Tuning a minibinder against a Gordonia AraC domain protein

The target is a helix-turn-helix, AraC domain protein from Gordonia, of which this sequence may be one domain: MTAAQPGVPYRERRCAGLPGVAWTASRPAGVTSVLPDGCMDLIWTGHDLIIAGPDVAPNTTHVETVSTMTAVRFDPGQGPTILGVRAAECRDLRIPVAEVWPAGDVRRLTDSLHESTAPGTELLAWCRRRQRESTPAWVGGVVESLREGASVTAVARQVAMSERTLHRRAHEYFGYGPKTLARILRMRAALDRIDRSPQERDEGGLSAIAATCGYADYAHMYREFRDLTGCAPTEFMNR

The starting design is a 68-residue minibinder: MKKIEIRFYGKNGEYLNLRMPKALISPILSMPDEAERRAAFRDYVMERFADFFSGDFDLDKAEIIELR

Co-folded model of the target and the binder:
């Protein structure tokens, strides 16, 4: 989840040995919407500890007061083993950890977070202790291959699974099938290129971005953006 | 409002990313004296990001990218 807001720095840190990033942001009061990114998060709001599941559509949240959030965002597929959940069961949800973790575990971590002047350090330490339970290697391989444009059929072969098996296992680790994951990863790559393009670039540059990011053409990119964000790609250029 | 991304690199693939409105850091980035600019930049980063700053990052060699 990327929660950047005007006027308030967003910060993230990639740490050695952690399959994700730690991030901190301050949110103004009001409504915030986040786009699918292939990831799950463990979020400390200052009061609550929450699992943010993988999204397939914009997730809208309401924040009543200005607050600082500190979190770990796991690389795609890396959250379930550390969090002790199945991604499909968290899809499009924000779940208090008390609903899914033993009460003692919840108390220990939340007490530590409440007392800490550095809750990000506490979350990182907690995640590192859980990393002894390794995510299967095929998970990272799927993500890497899909980012490189491999077909679902090719990915299934690379990880020695039938497409049906890969689909089932992908729901466990990503919250959806590999085709949906590919669409989300492609959209995120396109958004990154849009964000980094010169302000004077006309909308003709979107066709080049579509080609670079693995879309058949702009019309294909348009449809996937509408499905995943509710917005056309041009809306991200002209904000 | 234009945003800026500043990335600092550490060892073993570690990094720290900051994203903010350009206006928040433009006064520092516009300082003409390199030594003063580096010192102010270091102070700004250390003041705001100490809670995540446990790695060995090169604060003098940040990558800076303007975003849309």
């Amino acid at each position: 989840m990327t929660a950047a807001q005007p006027g308030v720095p967003y910060r993230e840190r990639r740490c050695a040995g952690l399959p994700g990033v730690a991030w901190t942001a301050s949110r103004p009061a009001g409504v915030t919407s986040v786009l699918p990114d292939g990831c799950m998060d463990l979020i400390w709001t200052g009061h609550d500890l929450i699992i943010a599941g993988p999204d397939v559509a914009p997730n809208t949240t309401h924040v009543e007061t200005v607050s600082t959030m500190t979190a770990v965002r796991f690389d795609p597929g890396q959250g379930p083993t550390i969090l002790g959940v199945r991604a499909a069961e968290c899809r499009d949800l924000r779940i208090p950890v008390a609903e899914v973790w033993p009460a003692g575990d919840v108390r220990r971590l939340t007490d530590s977070l409440h007392e800490s002047t550095a809750p990000g350090t506490e979350l990182l330490a907690w995640c590192r202790r859980r990393q002894r339970e390794s995510t299967p290697a095929w998970v990272g391989g799927v993500v890497e291959s899909l980012r490189e444009g491999a077909s679902v059929t090719a990915v299934a072969r690379q990880v020695a699974m039938s497409e049906r098996t890969l689909h089932r296992r992908a729901h466990e680790y990503f919250g959806y099938g590999p085709k949906t994951l590919a669409r989300i990863l492609r959209m995120r790559a396109a958004l990154d290129r849009i964000d980094r393009s010169p302000q004077e670039r006309d909308e003709g540059g979107l066709s080049a971005i579509a080609a670079t990011c693995g879309y058949a053409d702009y019309a294909h990119m348009y449809r996937e953006f509408r499905d995943l964000t509710g917005c056309a790609p041009t809306e991200f250029m002209n904000r | 409002m234009k945003k800026i991304e500043i990335r600092f690199y550490g060892k073993n693939g570690e990094y720290l990313n900051l994203r903010m409105p350009k206006a928040l850091i433009s006064p520092i980035l516009s300082m003409p004296d390199e030594a003063e600019r580096r010192a102010a930049f270091r102070d700004y980063v250390m003041e705001r990001f100490a809670d995540f700053f446990s790695g060995d990052f090169d604060l003098d060699k940040a990558e800076i990218i303007e975003l849309r």

The binder's second strand pairs with a target strand, backbone to backbone, at target Y10, E12 and R14. Binder F49 and F52, on the second helix, rest against the same sheet. At a separate patch, binder E5 forms a salt bridge with target R196, and the binder's tail lies along target I194 to Q199. All structures and outcomes here are computed, not measured, and may not reflect real binding.

Each trial substitutes binder residues in the parent sequence, the best design so far. The first trial is Y15->W + N17->H + M20->W, on the second strand. Y15 hydrogen bonds to target E12 and lies against R14, N17 contacts target E12, and M20 meets target P9. The substitutions are predicted to be roughly neutral for affinity, so the parent stays. Strand pairing survives and W15 adds target R13 and V21, but lost contacts, including the binder E5 salt bridge, may offset this.

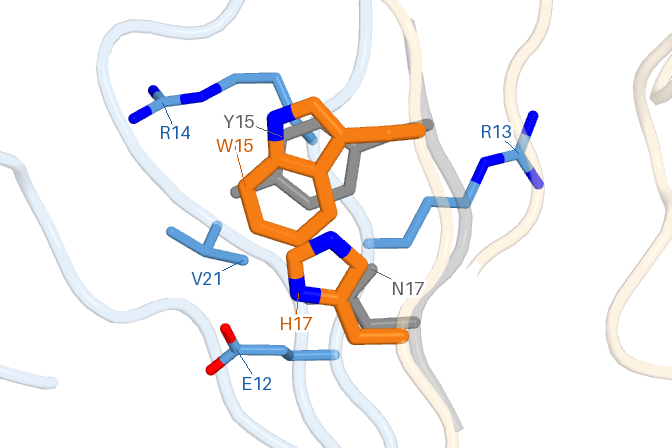
Y15->W and N17->H beside target E12, R13, R14 and V21, with old side chains gray, new ones orange and target residues blue. Each close-up shows one of several predicted models, with close polar atoms joined by dashes; only those that persist from model to model count as bonds in the text.

Trial 2 is R19->K + I65->P + L67->F. R19 pairs with target Y10, I65 on the third strand grazes target R196, and L67 in the tail rests on target D195 and R196. The computed result is far weaker binding, and the parent stays. No reliable pose emerges. Proline lacks a backbone NH and could disturb the third strand, though any of these substitutions may be responsible.

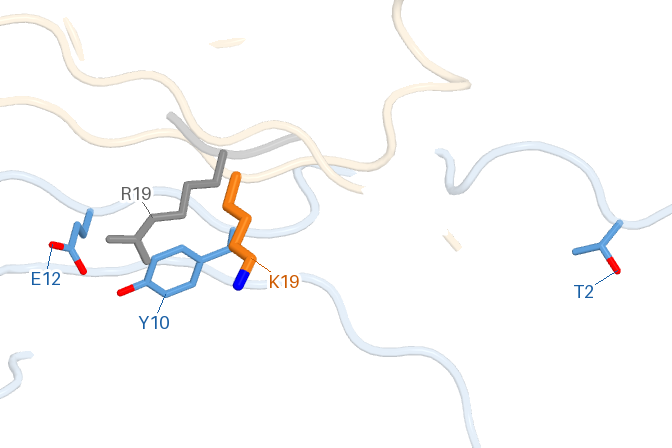
R19->K near target T2, Y10 and E12.

Trial 3 tests E14->W + Y15->F + L18->F along the pairing strand. E14 hydrogen bonds to the backbone of target A16, Y15 to target E12, and L18 leans on target R11. This variant is expected to associate far less readily and is set aside. Its placement is uncertain, perhaps because it gives up side-chain hydrogen bonds while adding bulk to the strand.

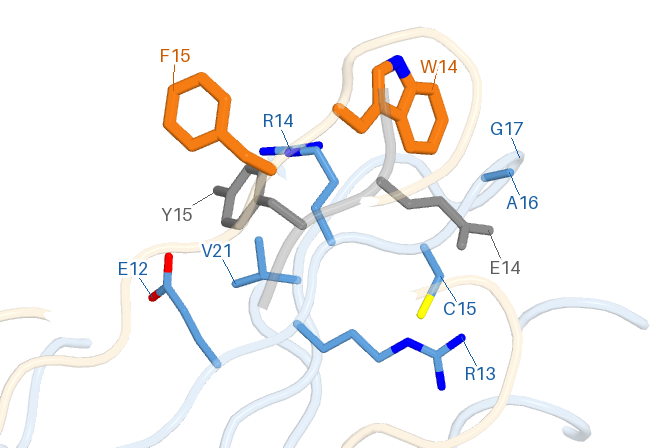
Y15->F and E14->W laid onto the parent's pose, near target E12 to G17 and V21.

Trial 4 combines K2->R + N12->Y + E14->R. The loop residues K2 and N12 only brush target Q199 and A16, respectively, while E14 sits against target C15 and A16. In the model, the combination seems to diminish affinity greatly, and it is dropped. There is no dependable pose, but reversing the charge at binder position 14 plausibly clashes with target R13 and R14.

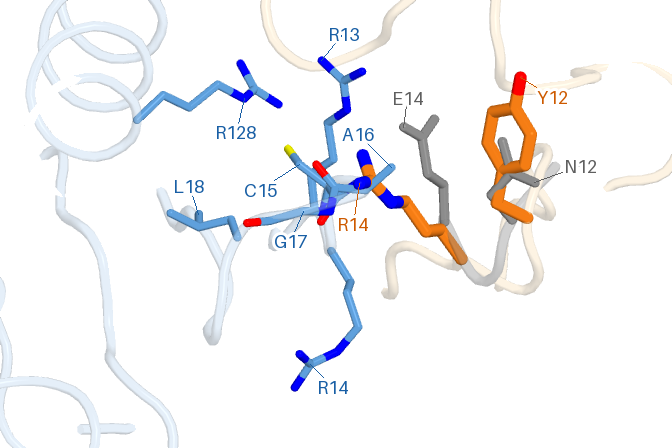
E14->R and N12->Y laid onto the parent's pose, near target R13 to L18 and R128.

Trial 5, K2->T + N12->M, changes the loop residues that skim target Q199 and A16. The substitutions are predicted to be about neutral for affinity, and the parent stays. T2 finds no lasting partner and M12 still only skims target A16, so neither appears to add useful surface.

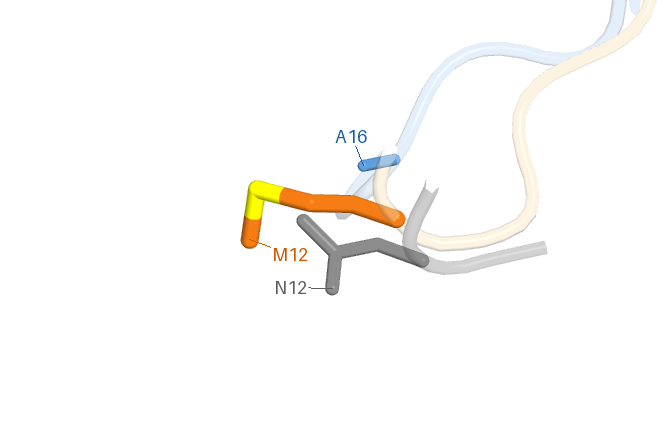
N12->M beside target A16.

Trial 6 makes R48->Y + D51->L on the second helix, where R48 grazes target R11 and D51 grazes target R11 and T121. Computed binding is essentially unaltered, leaving the parent in place. Y48 now covers target V8, P9 and R11, and L51 reaches target A118. However, binder L24, F52 and F57 lose contacts with target P9, W23 and R13, respectively, so the new packing may simply replace the old.

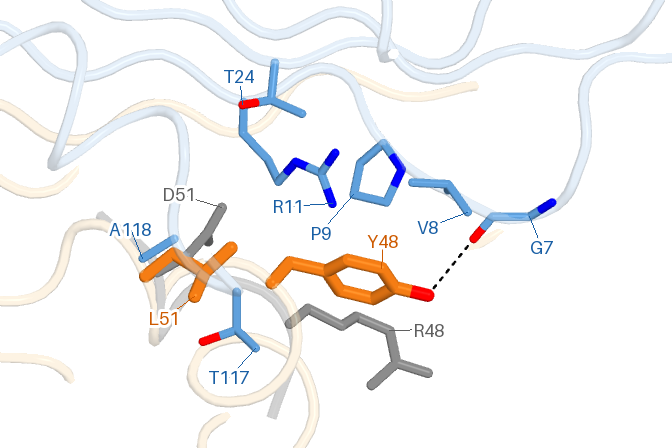
R48->Y and D51->L near target G7 to P9, R11, T24, T117 and A118.

Trial 7 is N17->T + L18->I, at strand residues that touch target E12 and R11, respectively. The variant is expected to associate more readily and becomes the parent sequence. T17 keeps the backbone pairing and I18 still meets target R11. Binder L16 gains target R13, while binder F52 trades target A22 and W23 for packing on E12 and R13. Both new side chains are beta-branched, a shape that favors strands, so they may steady the pairing edge.

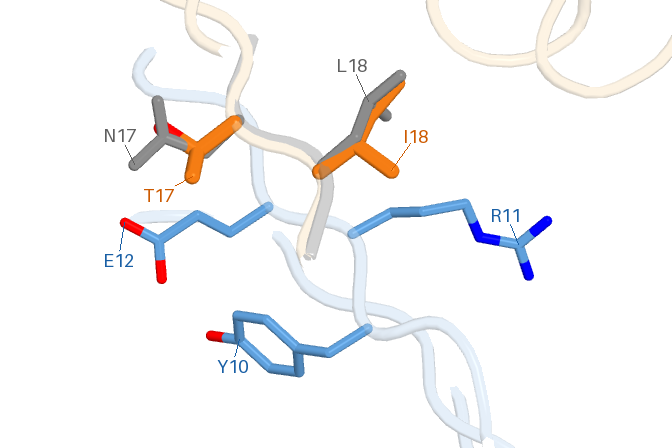
N17->T and L18->I opposite target Y10, R11 and E12.

Trial 8 introduces K3->R + F52->W + F57->L. K3, on the first strand, has no regular target partner, F52 lies on target R11, E12, R13 and T24, and F57, in a loop, grazes target R13. In the model, this seems to enhance affinity, and all three substitutions are carried forward. W52 extends to target A22 and W23 and hydrogen bonds to R13 through backbone. L57 settles against target R13, binder S54 hydrogen bonds to it, and R3 remains unengaged. The broader indole probably covers the sheet better, although its contribution is not isolated.

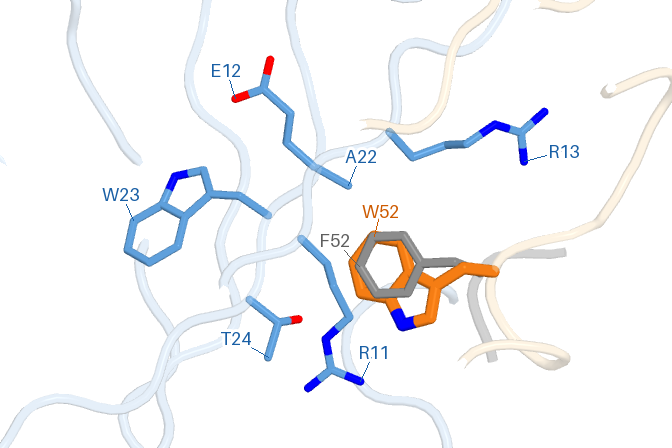
F52->W against target R11 to R13 and A22 to T24.

Trial 9 is E14->K + R19->H + R68->K. In this parent E14 forms a salt bridge with target R13, R19 lies on target Y10, and the terminal R68 hydrogen bonds to target D195, S197, P198, R201 and M237. The substitutions are predicted to reduce affinity sharply and are discarded. No trustworthy pose results. K14 would likely repel target R13, and lysine keeps the charge of R68 without its branched hydrogen-bonding group.

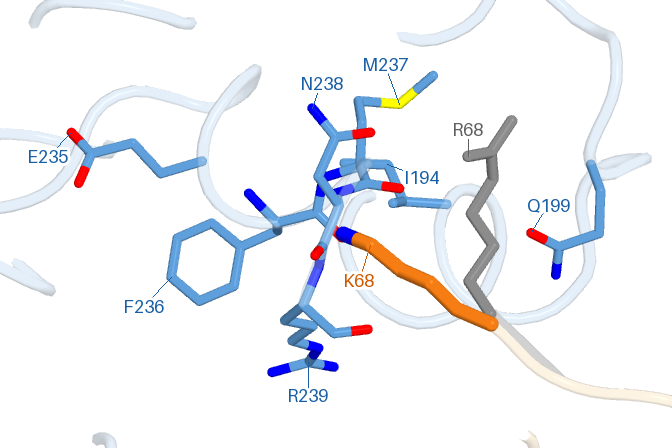
R68->K laid onto the parent's pose, near target I194, Q199 and E235 to R239.

Trial 10 pairs K2->R + R19->G. K2 brushes target Q199, and R19 lies on target Y10, close to the like-charged target R196. Computed binding is weaker, so the parent stays. R2 has no stable contact, and G19 keeps the backbone pairing but loses the packing on target Y10. That loss and glycine's flexibility may outweigh any relief of charge repulsion.

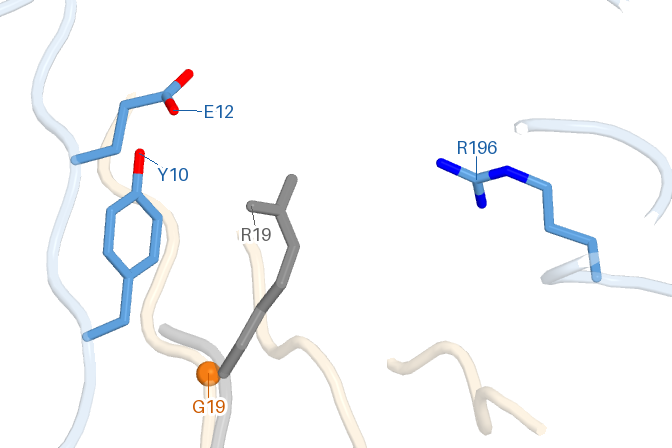
R19->G near target Y10, E12 and R196.

Trial 11 is F49->Y + L67->F. F49 rests on target P9 and R11, and L67 on target D195 and R196. The variant is expected to associate much less readily and is not kept. Y49 retains only target R11, F67 hardly reaches target D195, and binder R68 loses target I194 and its backbone pairing with D195. A ring at position 67 may dislodge the tail, which would also fit trial 2, though Y49 could share the blame.

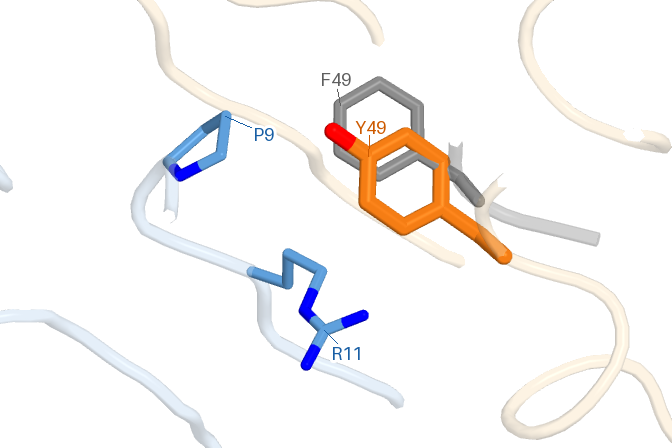
F49->Y beside target P9 and R11.

Trial 12 tests Y15->P + I18->L + L57->I. Y15 pairs with the backbone of target R14, I18 now lightly touches target P9 to R11, and L57 meets target R13. In the model, affinity seems to fall steeply, and the parent stays. The binder cannot be placed with confidence. Proline is the likeliest cause, since it cannot donate a backbone hydrogen bond to the target strand.

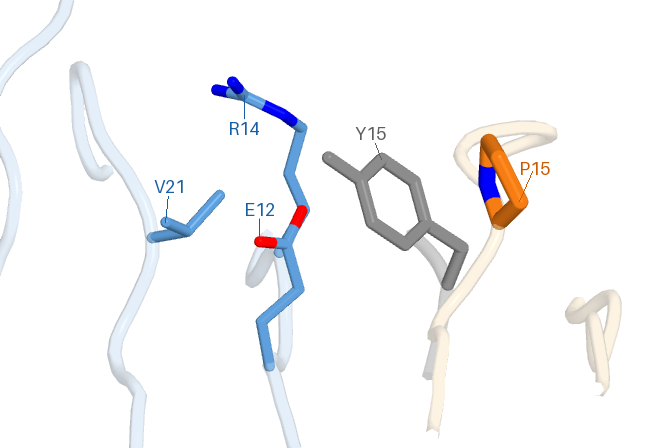
Y15->P laid onto the parent's pose, near target E12, R14 and V21.

Trial 13 is R3->V + T17->H. R3 makes no consistent target contact, and T17 pairs with target E12. The substitutions are predicted to reduce affinity and are dropped. V3 stays unengaged and H17 keeps the pairing, while binder F49 loses target P9 and binder R68 loses target I194. The contacts at the substituted positions do not explain the decline.

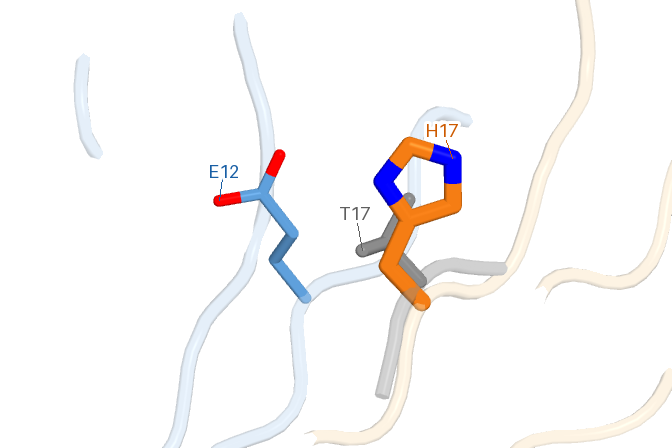
T17->H beside target E12.

Trial 14 makes Y15->F + I18->L + S54->V. Y15 hydrogen bonds to target E12, I18 skims target P9 to R11, and S54, in a loop, hydrogen bonds to target R13. The computation gives weaker binding, and the parent stays. F15 touches target R14 and V21 but leaves E12, L18 leans on target R11, and V54 only grazes target R13. Removing both hydroxyls may cost useful polar contacts, although W15 lacked the E12 hydrogen bond in trial 1 without a net penalty.

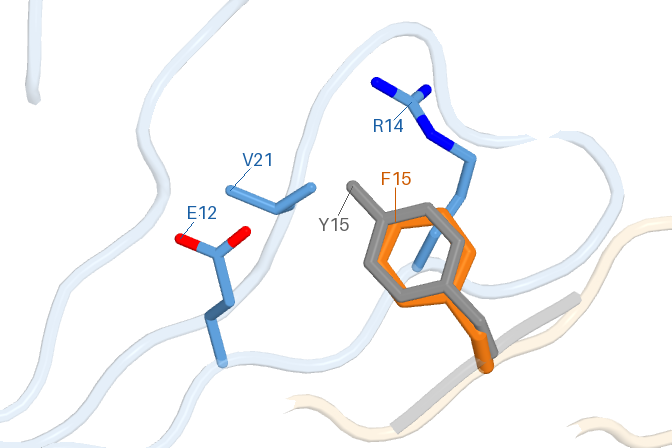
Y15->F near target E12, R14 and V21.

Trial 15 is L57->G + L67->V + R68->V. L57 contacts target R13, L67 contacts target D195 and R196, and R68 reaches from target I194 across to M237. The variant is expected to associate far less readily and is set aside. No credible pose is found, possibly because shorter side chains strip contacts from both patches at once.

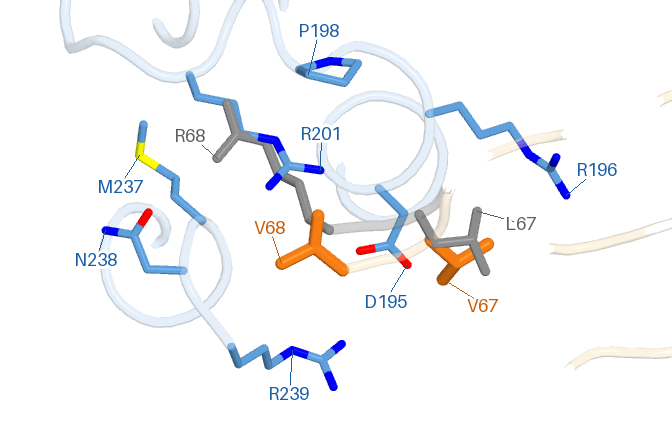
R68->V and L67->V laid onto the parent's pose, near target D195, R196, P198, R201 and M237 to R239.

Trial 16 is T17->N + I65->T, where T17 pairs with target E12 and I65 grazes target R196. In the model, affinity seems intact, and the parent stays. N17 keeps the pairing and again rests on target E12, while T65 remains marginal. This suggests that threonine was not the main source of the gain in trial 7.

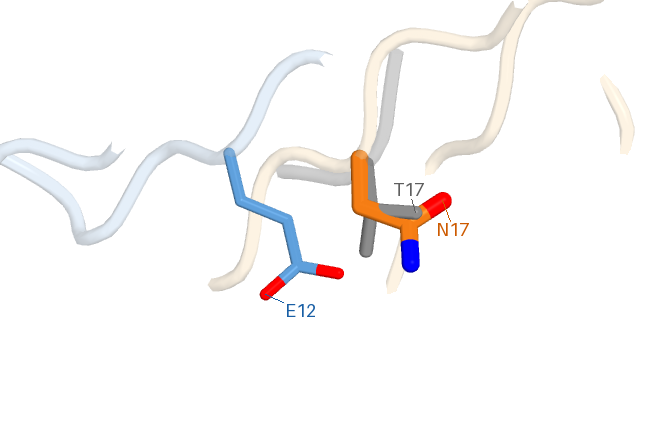
T17->N beside target E12.

Trial 17 combines K2->Y + T17->L + F53->V. K2 brushes target Q199, T17 meets target E12 through its backbone, and F53, in a loop, has no regular partner. The substitutions are predicted to enhance affinity and are adopted. Y2 lies across target Q5, V8, P9 and Y10 and hydrogen bonds to the V8 backbone. L17 packs against target Y10 and E12, and V53 grazes target R13, although binder S54 loses its backbone hydrogen bond there. Added nonpolar contact around target Y10 probably helps, but the credit cannot be divided.

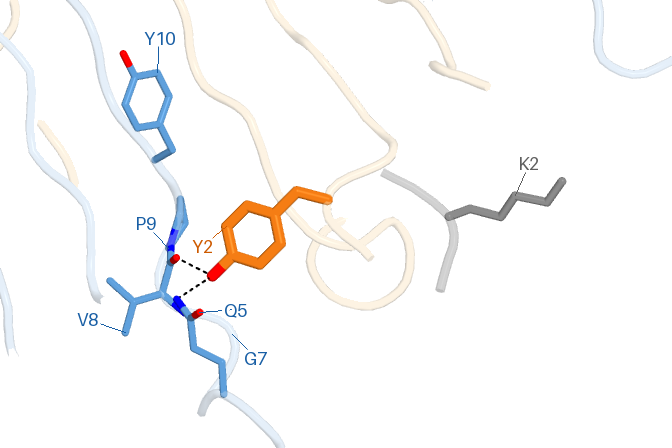
K2->Y near target Q5 and G7 to Y10, with the old binder laid onto the new pose.

The best design carries K2->Y + K3->R + N17->L + L18->I + F52->W + F53->V + F57->L. Its interface is modelled with confidence, and it is predicted to bind far better than the start. Its sequence is: MYRIEIRFYGKNGEYLLIRMPKALISPILSMPDEAERRAAFRDYVMERFADWVSGDLDLDKAEIIELR

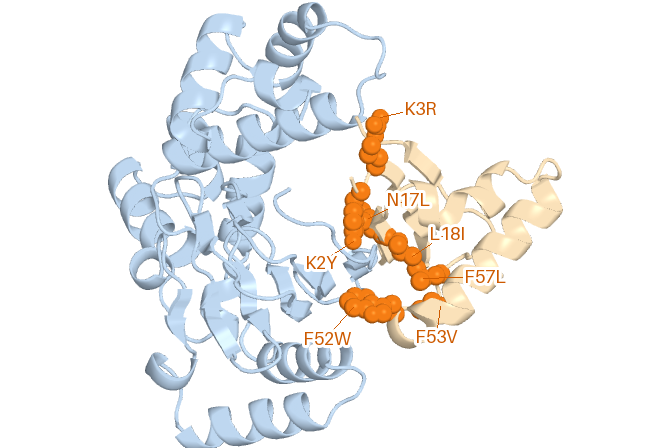
The final complex, with the target pale blue, the binder pale orange and side chains that differ from the start as orange spheres.

Against this target, the predictions favor an unbroken binder strand, with positions 15, 17 and 19 pairing to target R14, E12 and Y10. Along it, they favor glutamate at 14, tyrosine or possibly tryptophan at 15, leucine at 17, isoleucine at 18 and arginine at 19. Around it, they favor aromatic cover: binder Y2 over target Q5 to Y10, F49 on target P9 and R11, and W52 across the sheet. At the other patch, they favor binder E5 opposite target R196, leucine at 67, and arginine at 68 to hydrogen bond into the target's loop.

The predictions disfavor variants with proline or glycine in the strands, positive charge at binder position 14, an aromatic ring at 67, or a shorter residue at 68. Because every substitution was tried alongside others, these preferences are inferences.